Variants of an antibody Fv against a Corynebacterium glutaredoxin family protein

The target is a glutaredoxin family protein from Corynebacterium: MKTVELMVRSTCGSCERVAAQIAPVVEKCGAELMLVDVDLDPDNAAEYGDRVPVVVIDGEELACWEVDNADLEAALLA

The starting Fv, numbered sequentially along each chain, is: VH: QVQLVQSGAEVKKPGASVKVSCKAFGYVFRFRNIHWVRQAPGQGLEWVGWINALLGLTRYAQKFQGRVTMTRDTSISTAYMELSRLRSDDTAVYYCARASRLSFRILDSWGQGTMVTVSS VL: DIQMTQSPSSVSASVGDRVTIACQASQYISTDLNWYQQRPGKAPQLLIYKASRLQSGVPSRFSGSGSGTDFTLTINSLQPEDFATYYCQQGYSKSLTFGGGTKLEIK

Computed backbone of the complex, before any changes:
């Protein structure tokens, strides 16, 4: 079972929208969606903080700011 | 300092409903799942379900499907669990617990518990 | 659901003793096993996550080991405050399940 981490920040206006967009695809594919607050880890804040939301699957970045649901589905089924 | 503060004890009759609240302090509420776990007197821990605080999505243990509703109000950092059609074997302490940032299946902070007594 | 079996159901021990508590899963759960301590009248507290990792603030006399289906919690040099009930919990499946608990009593 794969884990989708959505890198988020409390000041991010689009993070809820992207979470809502991808949640149905994540559920359909039998994966799990976890929100990761980048400000709890200085390495995450440095890597992702200026680019939230970032979609990461099992540690590998798929997309930032926007994501295509078809790309997400293909990555989760691979 | 992370803290989960729950509503006070409830006494209910069979067939009624109960709604327990869990107010969160010390972290960004909308980014962590909240779990509910119950413990009947002298018994072990039983998972009831979780709610995603950002989106309001839920997962319930099969035993409670159809009788439990979990909600939240992000404006006051509060999660709720409502259990309907109460039976005497629903008598328990109900805990809320916060999911860890490492995995939502790790429960790293717990509320003080809410005793719900169901008796005729 | 994955069944979690703890043994023993209770144990009496003296301050300074080494105590080992076992937890067995009905199927493979990798290292997705957490341990909680519940003191009388209190909420549970996380001790160990992912089978062997100490939660922040937990004394080093606590340790966990195991993978797959068989797990252990060990308390070295038992202290009076360790009087509690200990629960394992699997975090592998979509539903969380807890073991039945092990009550530790201080002689």
């Amino acid at each position: 079972m794969k884990t989708v981490e959505l890198m988020v920040r409390s000041t991010c206006g689009s993070c809820e929208r992207v979470a809502a967009q991808i949640a149905p695809v994540v559920e359909k594919c039998g994966a799990e969606l976890m929100l990761v607050d980048v400000d709890l880890d200085p390495d995450n804040a440095a890597e992702y903080g200026d680019r939230v939301p970032v979609v990461v699957i099992d540690g590998e970045e798929l997309a930032c700011w926007e994501v295509d649901n078809a790309d997400l589905e293909a990555a989760l089924l691979a | 300092q992370v803290q989960l503060v729950q509503s006070g004890a409830e006494v209910k009759k069979p067939g009624a409903s109960v709604k327990v609240s869990c107010k969160a302090f010390g972290y960004v509420f909308r980014f962590r799942n909240i779990h509910w776990v119950r413990q009947a007197p002298g018994q072990g821990l039983e998972w009831v379900g979780w709610i995603n605080a950002l989106l309001g999505l839920t997962r319930y243990a099969q035993k409670f499907q159809g009788r439990v509703t979990m909600t939240r109000d992000t404006s006051i950092s509060t999660a709720y669990m409502e259990l309907s059609r109460l039976r005497s074997d629903d008598t328990a302490v109900y805990y809320c617990a916060r999911a860890s940032r490492l995995s939502f299946r790790i429960l790293d902070s717990w509320g003080q518990g809410t005793m719900v007594t169901v008796s005729s | 659901d994955i069944q979690m079996t703890q043994s023993p159901s209770s144990v009496s021990a003296s301050v300074g003793d080494r105590v080992t508590i076992a937890c067995q899963a009905s199927q493979y759960i990798s290292t997705d096993l957490n341990w909680y301590q519940q003191r009388p009248g209190k909420a549970p507290q996380l001790l160990i996550y992912k089978a062997s990792r100490l939660q922040s603030g937990v004394p080093s006399r606590f340790s966990g080991s195991g993978s797959g289906t068989d797990f252990t919690l060990t308390i070295n040099s038992l202290q009076p405050e360790d009087f509690a009930t200990y629960y394992c919990q699997q975090g592998y499946s979509k539903s969380l399940t807890f073991g039945g608990g092990t009550k530790l009593e201080i002689k």

All structures and effects described here come from computer modelling and have not been checked by experiment.

1. The first mutant has asparagine in place of heavy-chain Leu54, in CDR-H2, and is predicted to bind more weakly than its parent, the starting Fv. Leucine rests against target Glu16 and Leu35, spanning a helix and a strand. The mutant cannot be placed reliably on the target, but a polar amide is plausibly a poor match for this partly nonpolar spot. Leu54 stays.

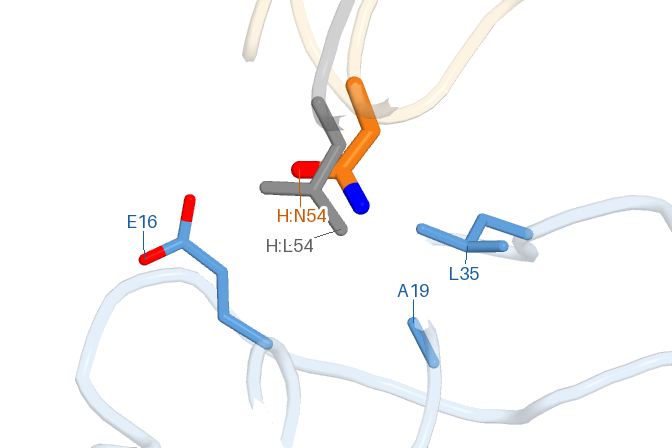
Asparagine (new, orange) in place of heavy-chain Leu54 (old, gray), with target Glu16, Ala19 and Leu35 in blue. Each close-up shows one of several predicted models, with close polar atoms joined by dashes; the description keeps to bonds found in a majority of the models.

2. With histidine in place of heavy-chain Arg105, in CDR-H3, predicted binding is weaker. The arginine forms a salt bridge with target Glu32. Histidine is shorter and mostly uncharged, so it probably cannot sustain that pairing, although its modelled position is too uncertain to tell. The parent keeps Arg105.

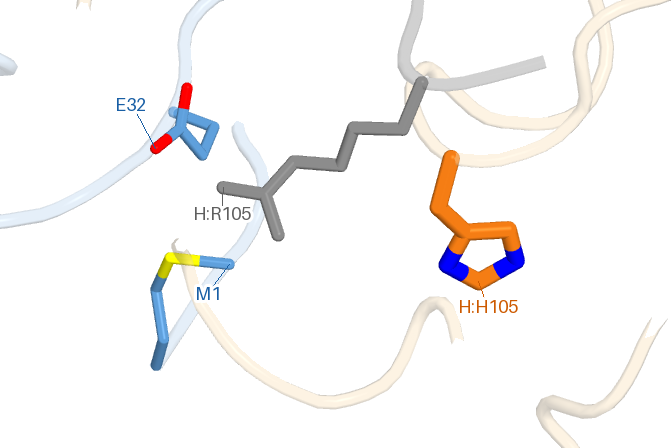
Histidine in place of heavy-chain Arg105, with target Met1 and Glu32.

3. Tyrosine in place of heavy-chain Phe31, in CDR-H1, gives a mutant predicted to bind more weakly. The phenyl ring lies against target Val8, Arg9, Ser10 and Asp37. Tyrosine adds only a hydroxyl, which may lack room or a hydrogen-bond partner here, but there is no dependable structure of the mutant to check. Phe31 remains.

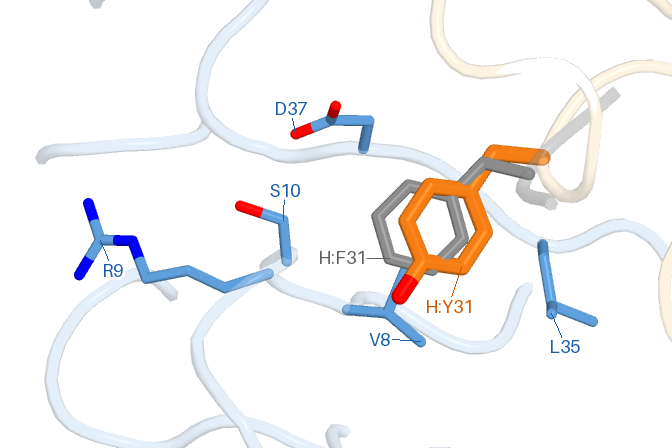
Tyrosine in place of heavy-chain Phe31, with target Val8, Arg9, Ser10, Leu35 and Asp37.

4. A mutant with glutamine in place of heavy-chain Arg30, in CDR-H1, is predicted to bind more weakly. Arg30 makes a hydrogen bond to the backbone of target Ser10, in a loop. Glutamine can also donate hydrogen bonds but has less reach and no charge. Either difference could matter, as the model settles on no clear arrangement. Arg30 is retained.

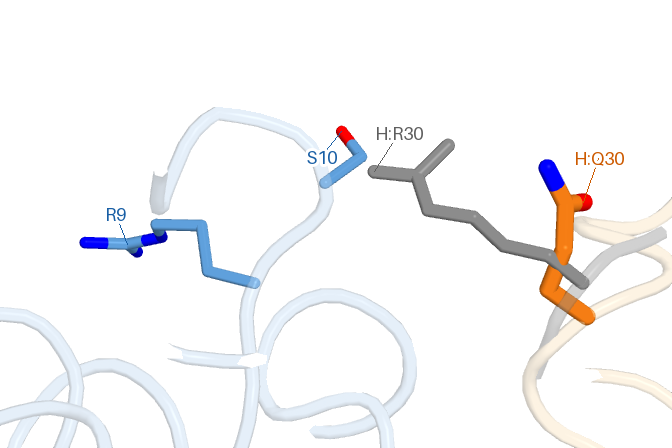
Glutamine in place of heavy-chain Arg30, with target Arg9 and Ser10.

5. With isoleucine in place of heavy-chain Phe104, in CDR-H3, the Fv is predicted to bind far more tightly. Phenylalanine touches target Glu32, whereas isoleucine meets both Glu32 and Met34. Side chains two apart on a strand point the same way, and a branched aliphatic group seems to fit against this pair better than a flat ring does. This mutant becomes the parent.

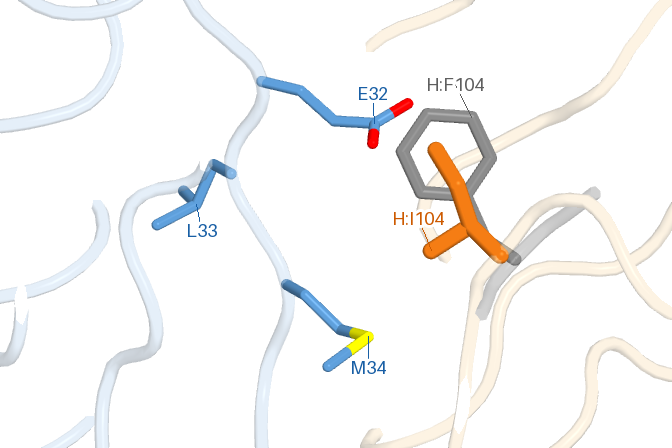
Isoleucine in place of heavy-chain Phe104, with target Glu32, Leu33 and Met34.

6. Tyrosine in place of light-chain Lys94, in CDR-L3, makes predicted binding much weaker. In the parent, the lysine leans on target Met1, while tyrosine finds no lasting contact. The flexible hydrocarbon stem of lysine may adapt to the end of the target chain in a way that tyrosine does not. The substitution is dropped.

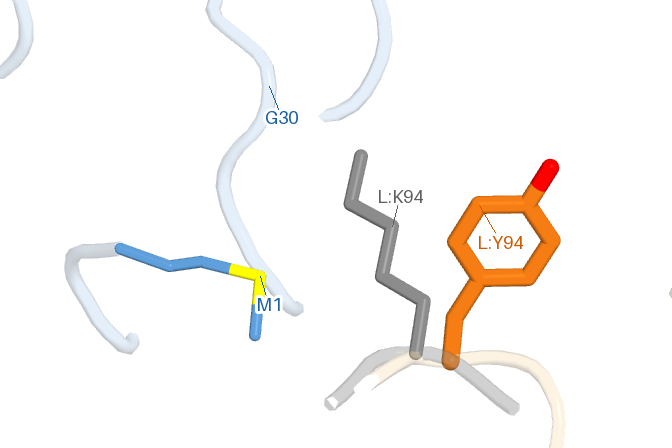
Tyrosine in place of light-chain Lys94, with target Met1 and Gly30.

7. Glutamine in place of heavy-chain Arg101, in CDR-H3, yields an Fv predicted to bind far more tightly. Arginine contacts only target Leu40. Glutamine keeps that contact, adds target Val36 and Asp37, and forms a hydrogen bond to the Asp37 backbone. In this parent, the shorter, neutral amide appears well placed to pair with the strand's main chain. Gln101 is carried forward alongside Ile104.

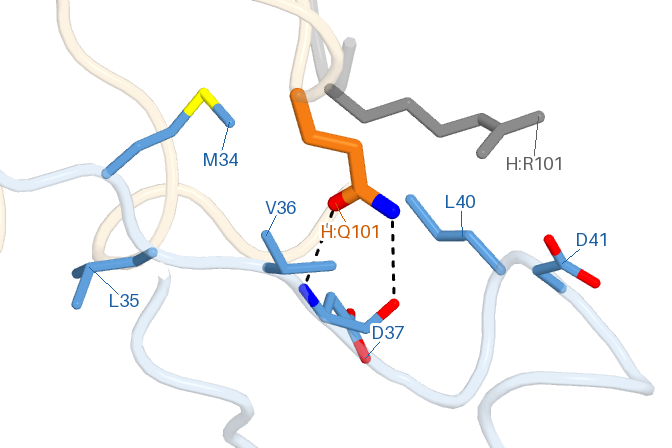
Glutamine in place of heavy-chain Arg101, with target residues including Val36, Asp37 and Leu40.

8. This heavy-chain mutant has isoleucine in place of Phe31, in CDR-H1, and valine in place of Leu57, in CDR-H2, and is predicted to bind far more weakly. Ile31 still meets target Val8, Ser10 and Asp37, but trades Arg9 for Leu35. Val57 loses the faint contact that leucine makes with target Ala23. Both side chains shrink, which may loosen the fit, but their effects cannot be separated. Neither is kept.

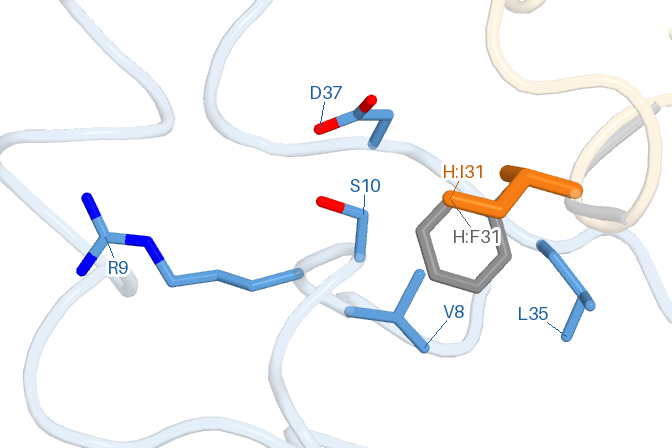
Isoleucine in place of heavy-chain Phe31, with target Val8, Arg9, Ser10, Leu35 and Asp37.

9. With tyrosine in place of heavy-chain Leu55, in CDR-H2, and phenylalanine in place of heavy-chain Gln101, predicted binding is far weaker. Leu55 normally sits on Ala19 and Ala20 of a target helix, while Gln101 bonds to the backbone of target Asp37. The mutant's placement is uncertain. Tyrosine might crowd the helix and phenylalanine has no amide to offer, so either could contribute. The parent is unchanged.

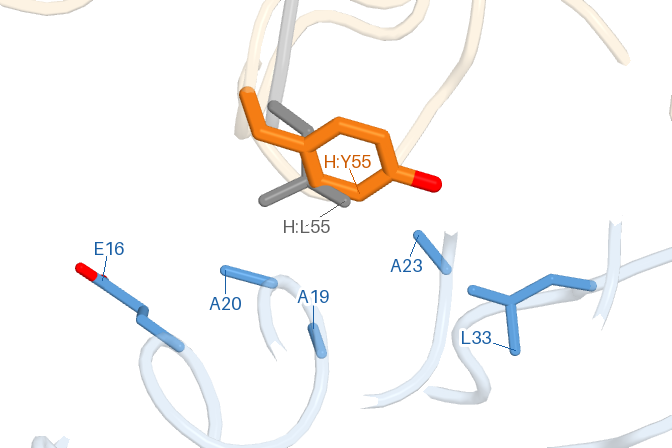
Tyrosine in place of heavy-chain Leu55, with target residues including Ala19, Ala20 and Ala23.

10. Valine in place of heavy-chain Arg32, in CDR-H1, together with asparagine in place of heavy-chain Leu54, gives a mutant predicted to bind much more weakly. Arg32 grazes target Leu40, and valine has no stable partner. Asn54 holds on to target Leu35 but loses Glu16, and heavy-chain Gln101 no longer packs against target Asp37. Asn54 alone is unfavorable in mutant 1, so it probably explains part of the loss. Both substitutions are set aside.

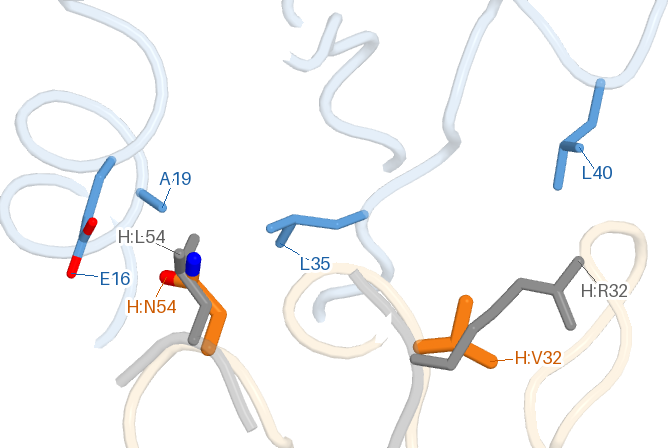
Asparagine in place of heavy-chain Leu54 and valine in place of heavy-chain Arg32, with target Glu16, Ala19, Leu35 and Leu40.

11. Proline in place of heavy-chain Ala53, in CDR-H2, leaves predicted binding about the same. Neither residue has a persistent contact with the target. Proline restricts the backbone, and the loop seems to accept this without clear cost or benefit. The parent keeps its alanine.

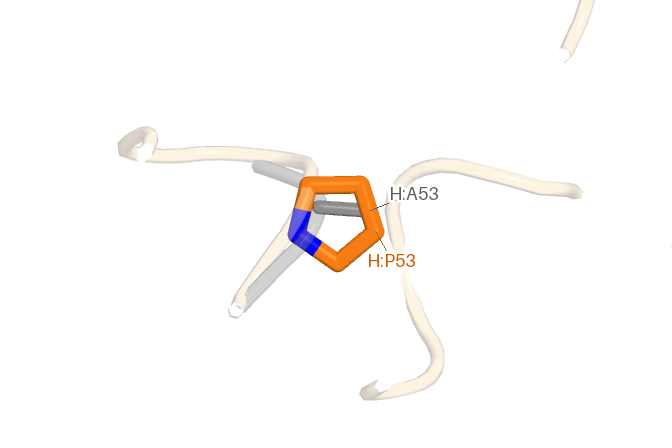
Proline in place of heavy-chain Ala53, with no target residue near enough to draw.

12. With threonine in place of light-chain Arg53, in CDR-L2, the Fv is predicted to bind about as tightly as the parent. Neither side chain engages the target. Heavy-chain Gln101 loses its packing against target Asp37, which suggests that this one contact matters little by itself. The substitution is not taken up.

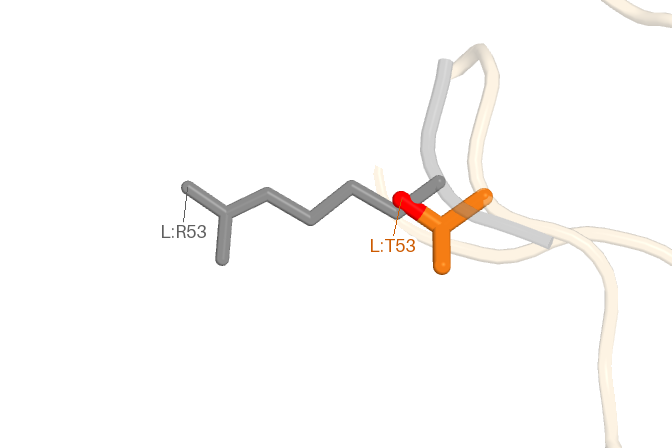
Threonine in place of light-chain Arg53, with no target residue close enough to show.

13. A mutant with leucine in place of heavy-chain Asn52 and proline in place of heavy-chain Ala53, both in CDR-H2, is predicted to bind more tightly. Asn52 has no regular contact, whereas Leu52 reaches target Leu35, which heavy-chain Leu54 also touches. Pro53 stays off the target. Since proline alone is neutral in mutant 11, the added hydrophobic contact is the likelier cause, though proline may help to position it. Both substitutions enter the parent.

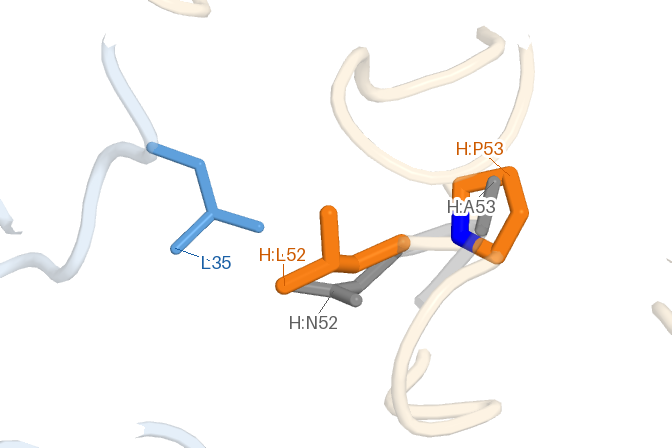
Leucine in place of heavy-chain Asn52 and proline in place of heavy-chain Ala53, with target Leu35.

14. Histidine in place of heavy-chain Arg59, in CDR-H2, combined with arginine in place of heavy-chain Gln101, makes little difference to predicted binding. His59 gives up a salt bridge with target Glu27. Arg101 touches only target Leu40, losing Val36, Asp37 and the backbone hydrogen bond. Light-chain Lys94 gains a hydrogen bond to the backbone of target Ala31, which may compensate. Even so, given the large effect in mutant 7, the contacts do not fully explain this result. The parent stands.

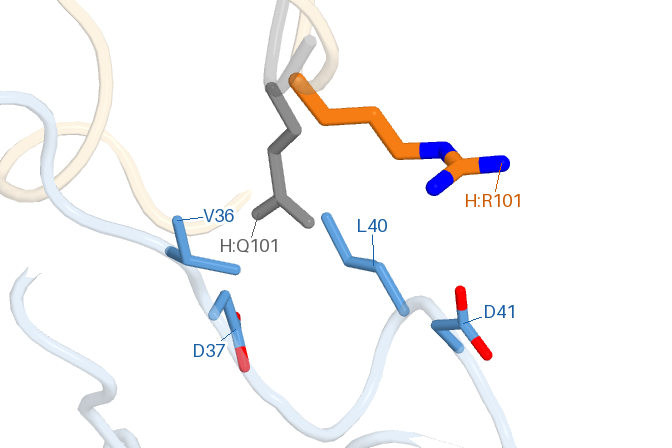
Arginine in place of heavy-chain Gln101, with target Val36, Asp37, Leu40 and Asp41.

15. With arginine in place of heavy-chain Ile104, the mutant is predicted to bind more weakly. Arginine lies along target Glu32 and forms a salt bridge with it, but loses Met34, and light-chain Lys94 parts from target Met1. Heavy-chain Arg105 already pairs with Glu32, so a second charge there probably adds too little to repay the lost nonpolar packing. Ile104 stays.

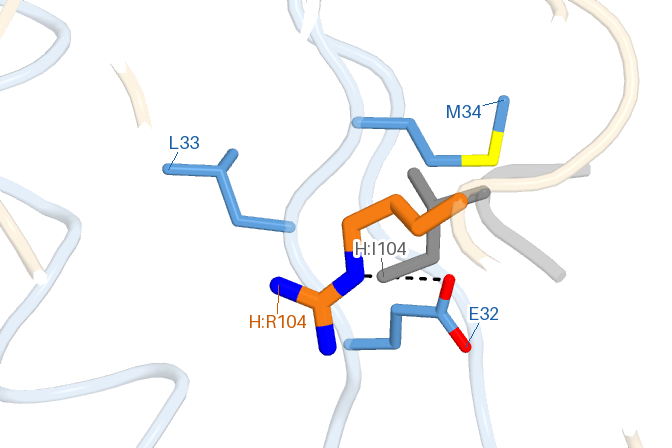
Arginine in place of heavy-chain Ile104, with target Glu32, Leu33 and Met34.

16. Tryptophan in place of heavy-chain Arg59 leaves predicted binding essentially unchanged. The salt bridge to target Glu27 disappears, and the indole forms no steady contact to replace it. As in mutant 14, this ion pair looks dispensable, perhaps because water serves the two charges nearly as well as they serve each other. The parent retains Arg59.

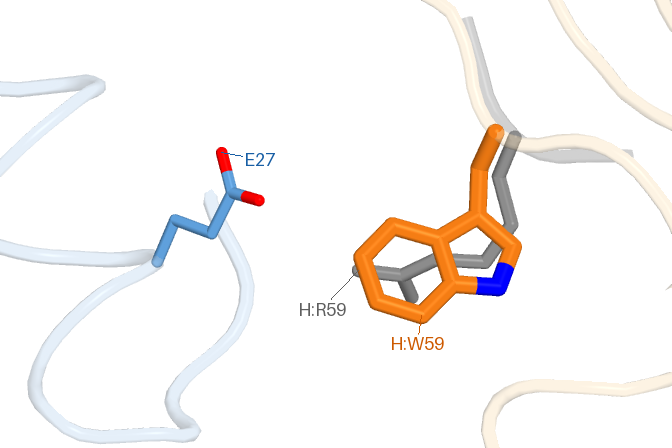
Tryptophan in place of heavy-chain Arg59, with target Glu27.

17. An Fv with lysine in place of heavy-chain Leu55 and tryptophan in place of light-chain Lys94 is predicted to bind far more weakly. Position 55 shifts from target Ala19 and Ala20 to Ala20 and Ala23, while Trp94 maintains contact with target Met1. Heavy-chain Leu52 and Leu57 both pick up target Leu33, Leu57 settles on Ala23, and heavy-chain Arg59 loses its salt bridge. New contacts evidently need not mean a better fit. A charge against the alanine-rich helix face may be costly, but so may a large ring at position 94. Neither substitution is kept.

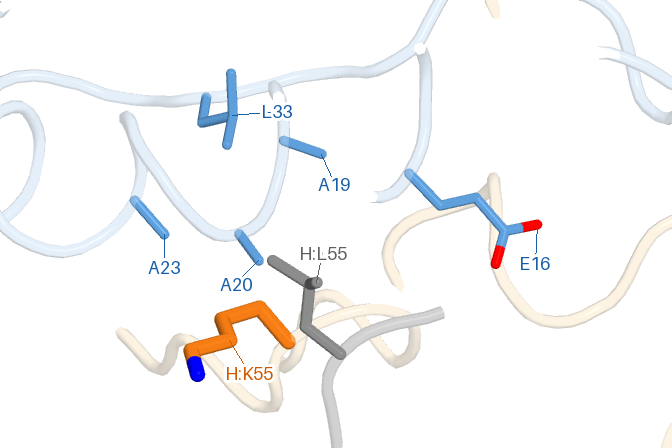
Lysine in place of heavy-chain Leu55, with target Glu16, Ala19, Ala20, Ala23 and Leu33.

18. Leucine in place of heavy-chain Ile104 gives a mutant predicted to bind about as tightly as the parent. Both isomers touch target Glu32 and Met34, so aliphatic character and size seem to matter more than where the side chain branches. Ile104 remains.

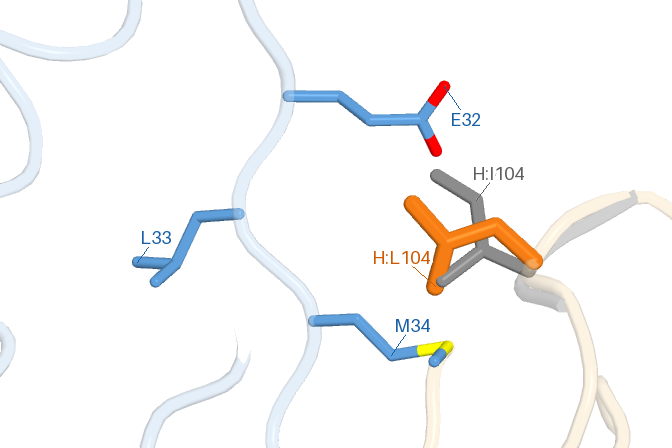
Leucine in place of heavy-chain Ile104, with target Glu32, Leu33 and Met34.

The best design of the series is mutant 13, which is predicted to bind far more tightly than the starting Fv. It differs from the start by heavy-chain Leu52, Pro53, Gln101 and Ile104.

Its sequence is: VH: QVQLVQSGAEVKKPGASVKVSCKAFGYVFRFRNIHWVRQAPGQGLEWVGWILPLLGLTRYAQKFQGRVTMTRDTSISTAYMELSRLRSDDTAVYYCARASQLSIRILDSWGQGTMVTVSS VL: DIQMTQSPSSVSASVGDRVTIACQASQYISTDLNWYQQRPGKAPQLLIYKASRLQSGVPSRFSGSGSGTDFTLTINSLQPEDFATYYCQQGYSKSLTFGGGTKLEIK

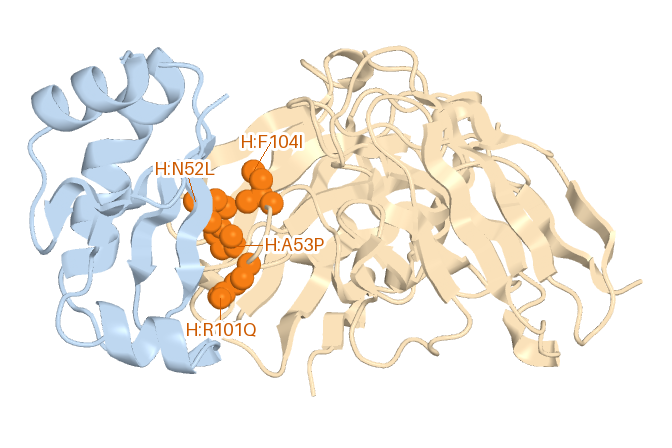
The whole final complex, with the target in pale blue, the Fv in pale orange and the side chains that differ from the start as orange spheres.

Against this target, the predictions favor a binder that covers the strand from Glu32 to Asp37 and the nearby helix with medium-sized nonpolar side chains. On the heavy chain, that means isoleucine or leucine at 104 against target Glu32 and Met34, and leucines at 52 and 54 around target Leu35. Heavy-chain Leu55 appears to suit target Ala19 and Ala20, although it is only varied in double mutants. Heavy-chain Phe31 supplies a plain aromatic ring against target Val8, Arg9, Ser10 and Asp37.

The favored polar contacts run from heavy-chain Arg30 to the backbone of target Ser10 and from heavy-chain Arg105 to target Glu32. Heavy-chain Gln101 bonds to the backbone of target Asp37, though its advantage over arginine seems to depend on the other residues present. Lysine is preferred at light-chain position 94, beside target Met1. Heavy-chain position 59 and position 53 of either chain tolerate the substitutions tried.

The predictions argue against asparagine at heavy-chain position 54, phenylalanine or arginine at 104, tyrosine at 31, glutamine at 30 and histidine at 105, and against tyrosine at light-chain position 94. Less certainly, they disfavor a bulky or charged residue at heavy-chain position 55. Where an extra salt bridge comes at the expense of nonpolar packing on the strand, they favor the packing.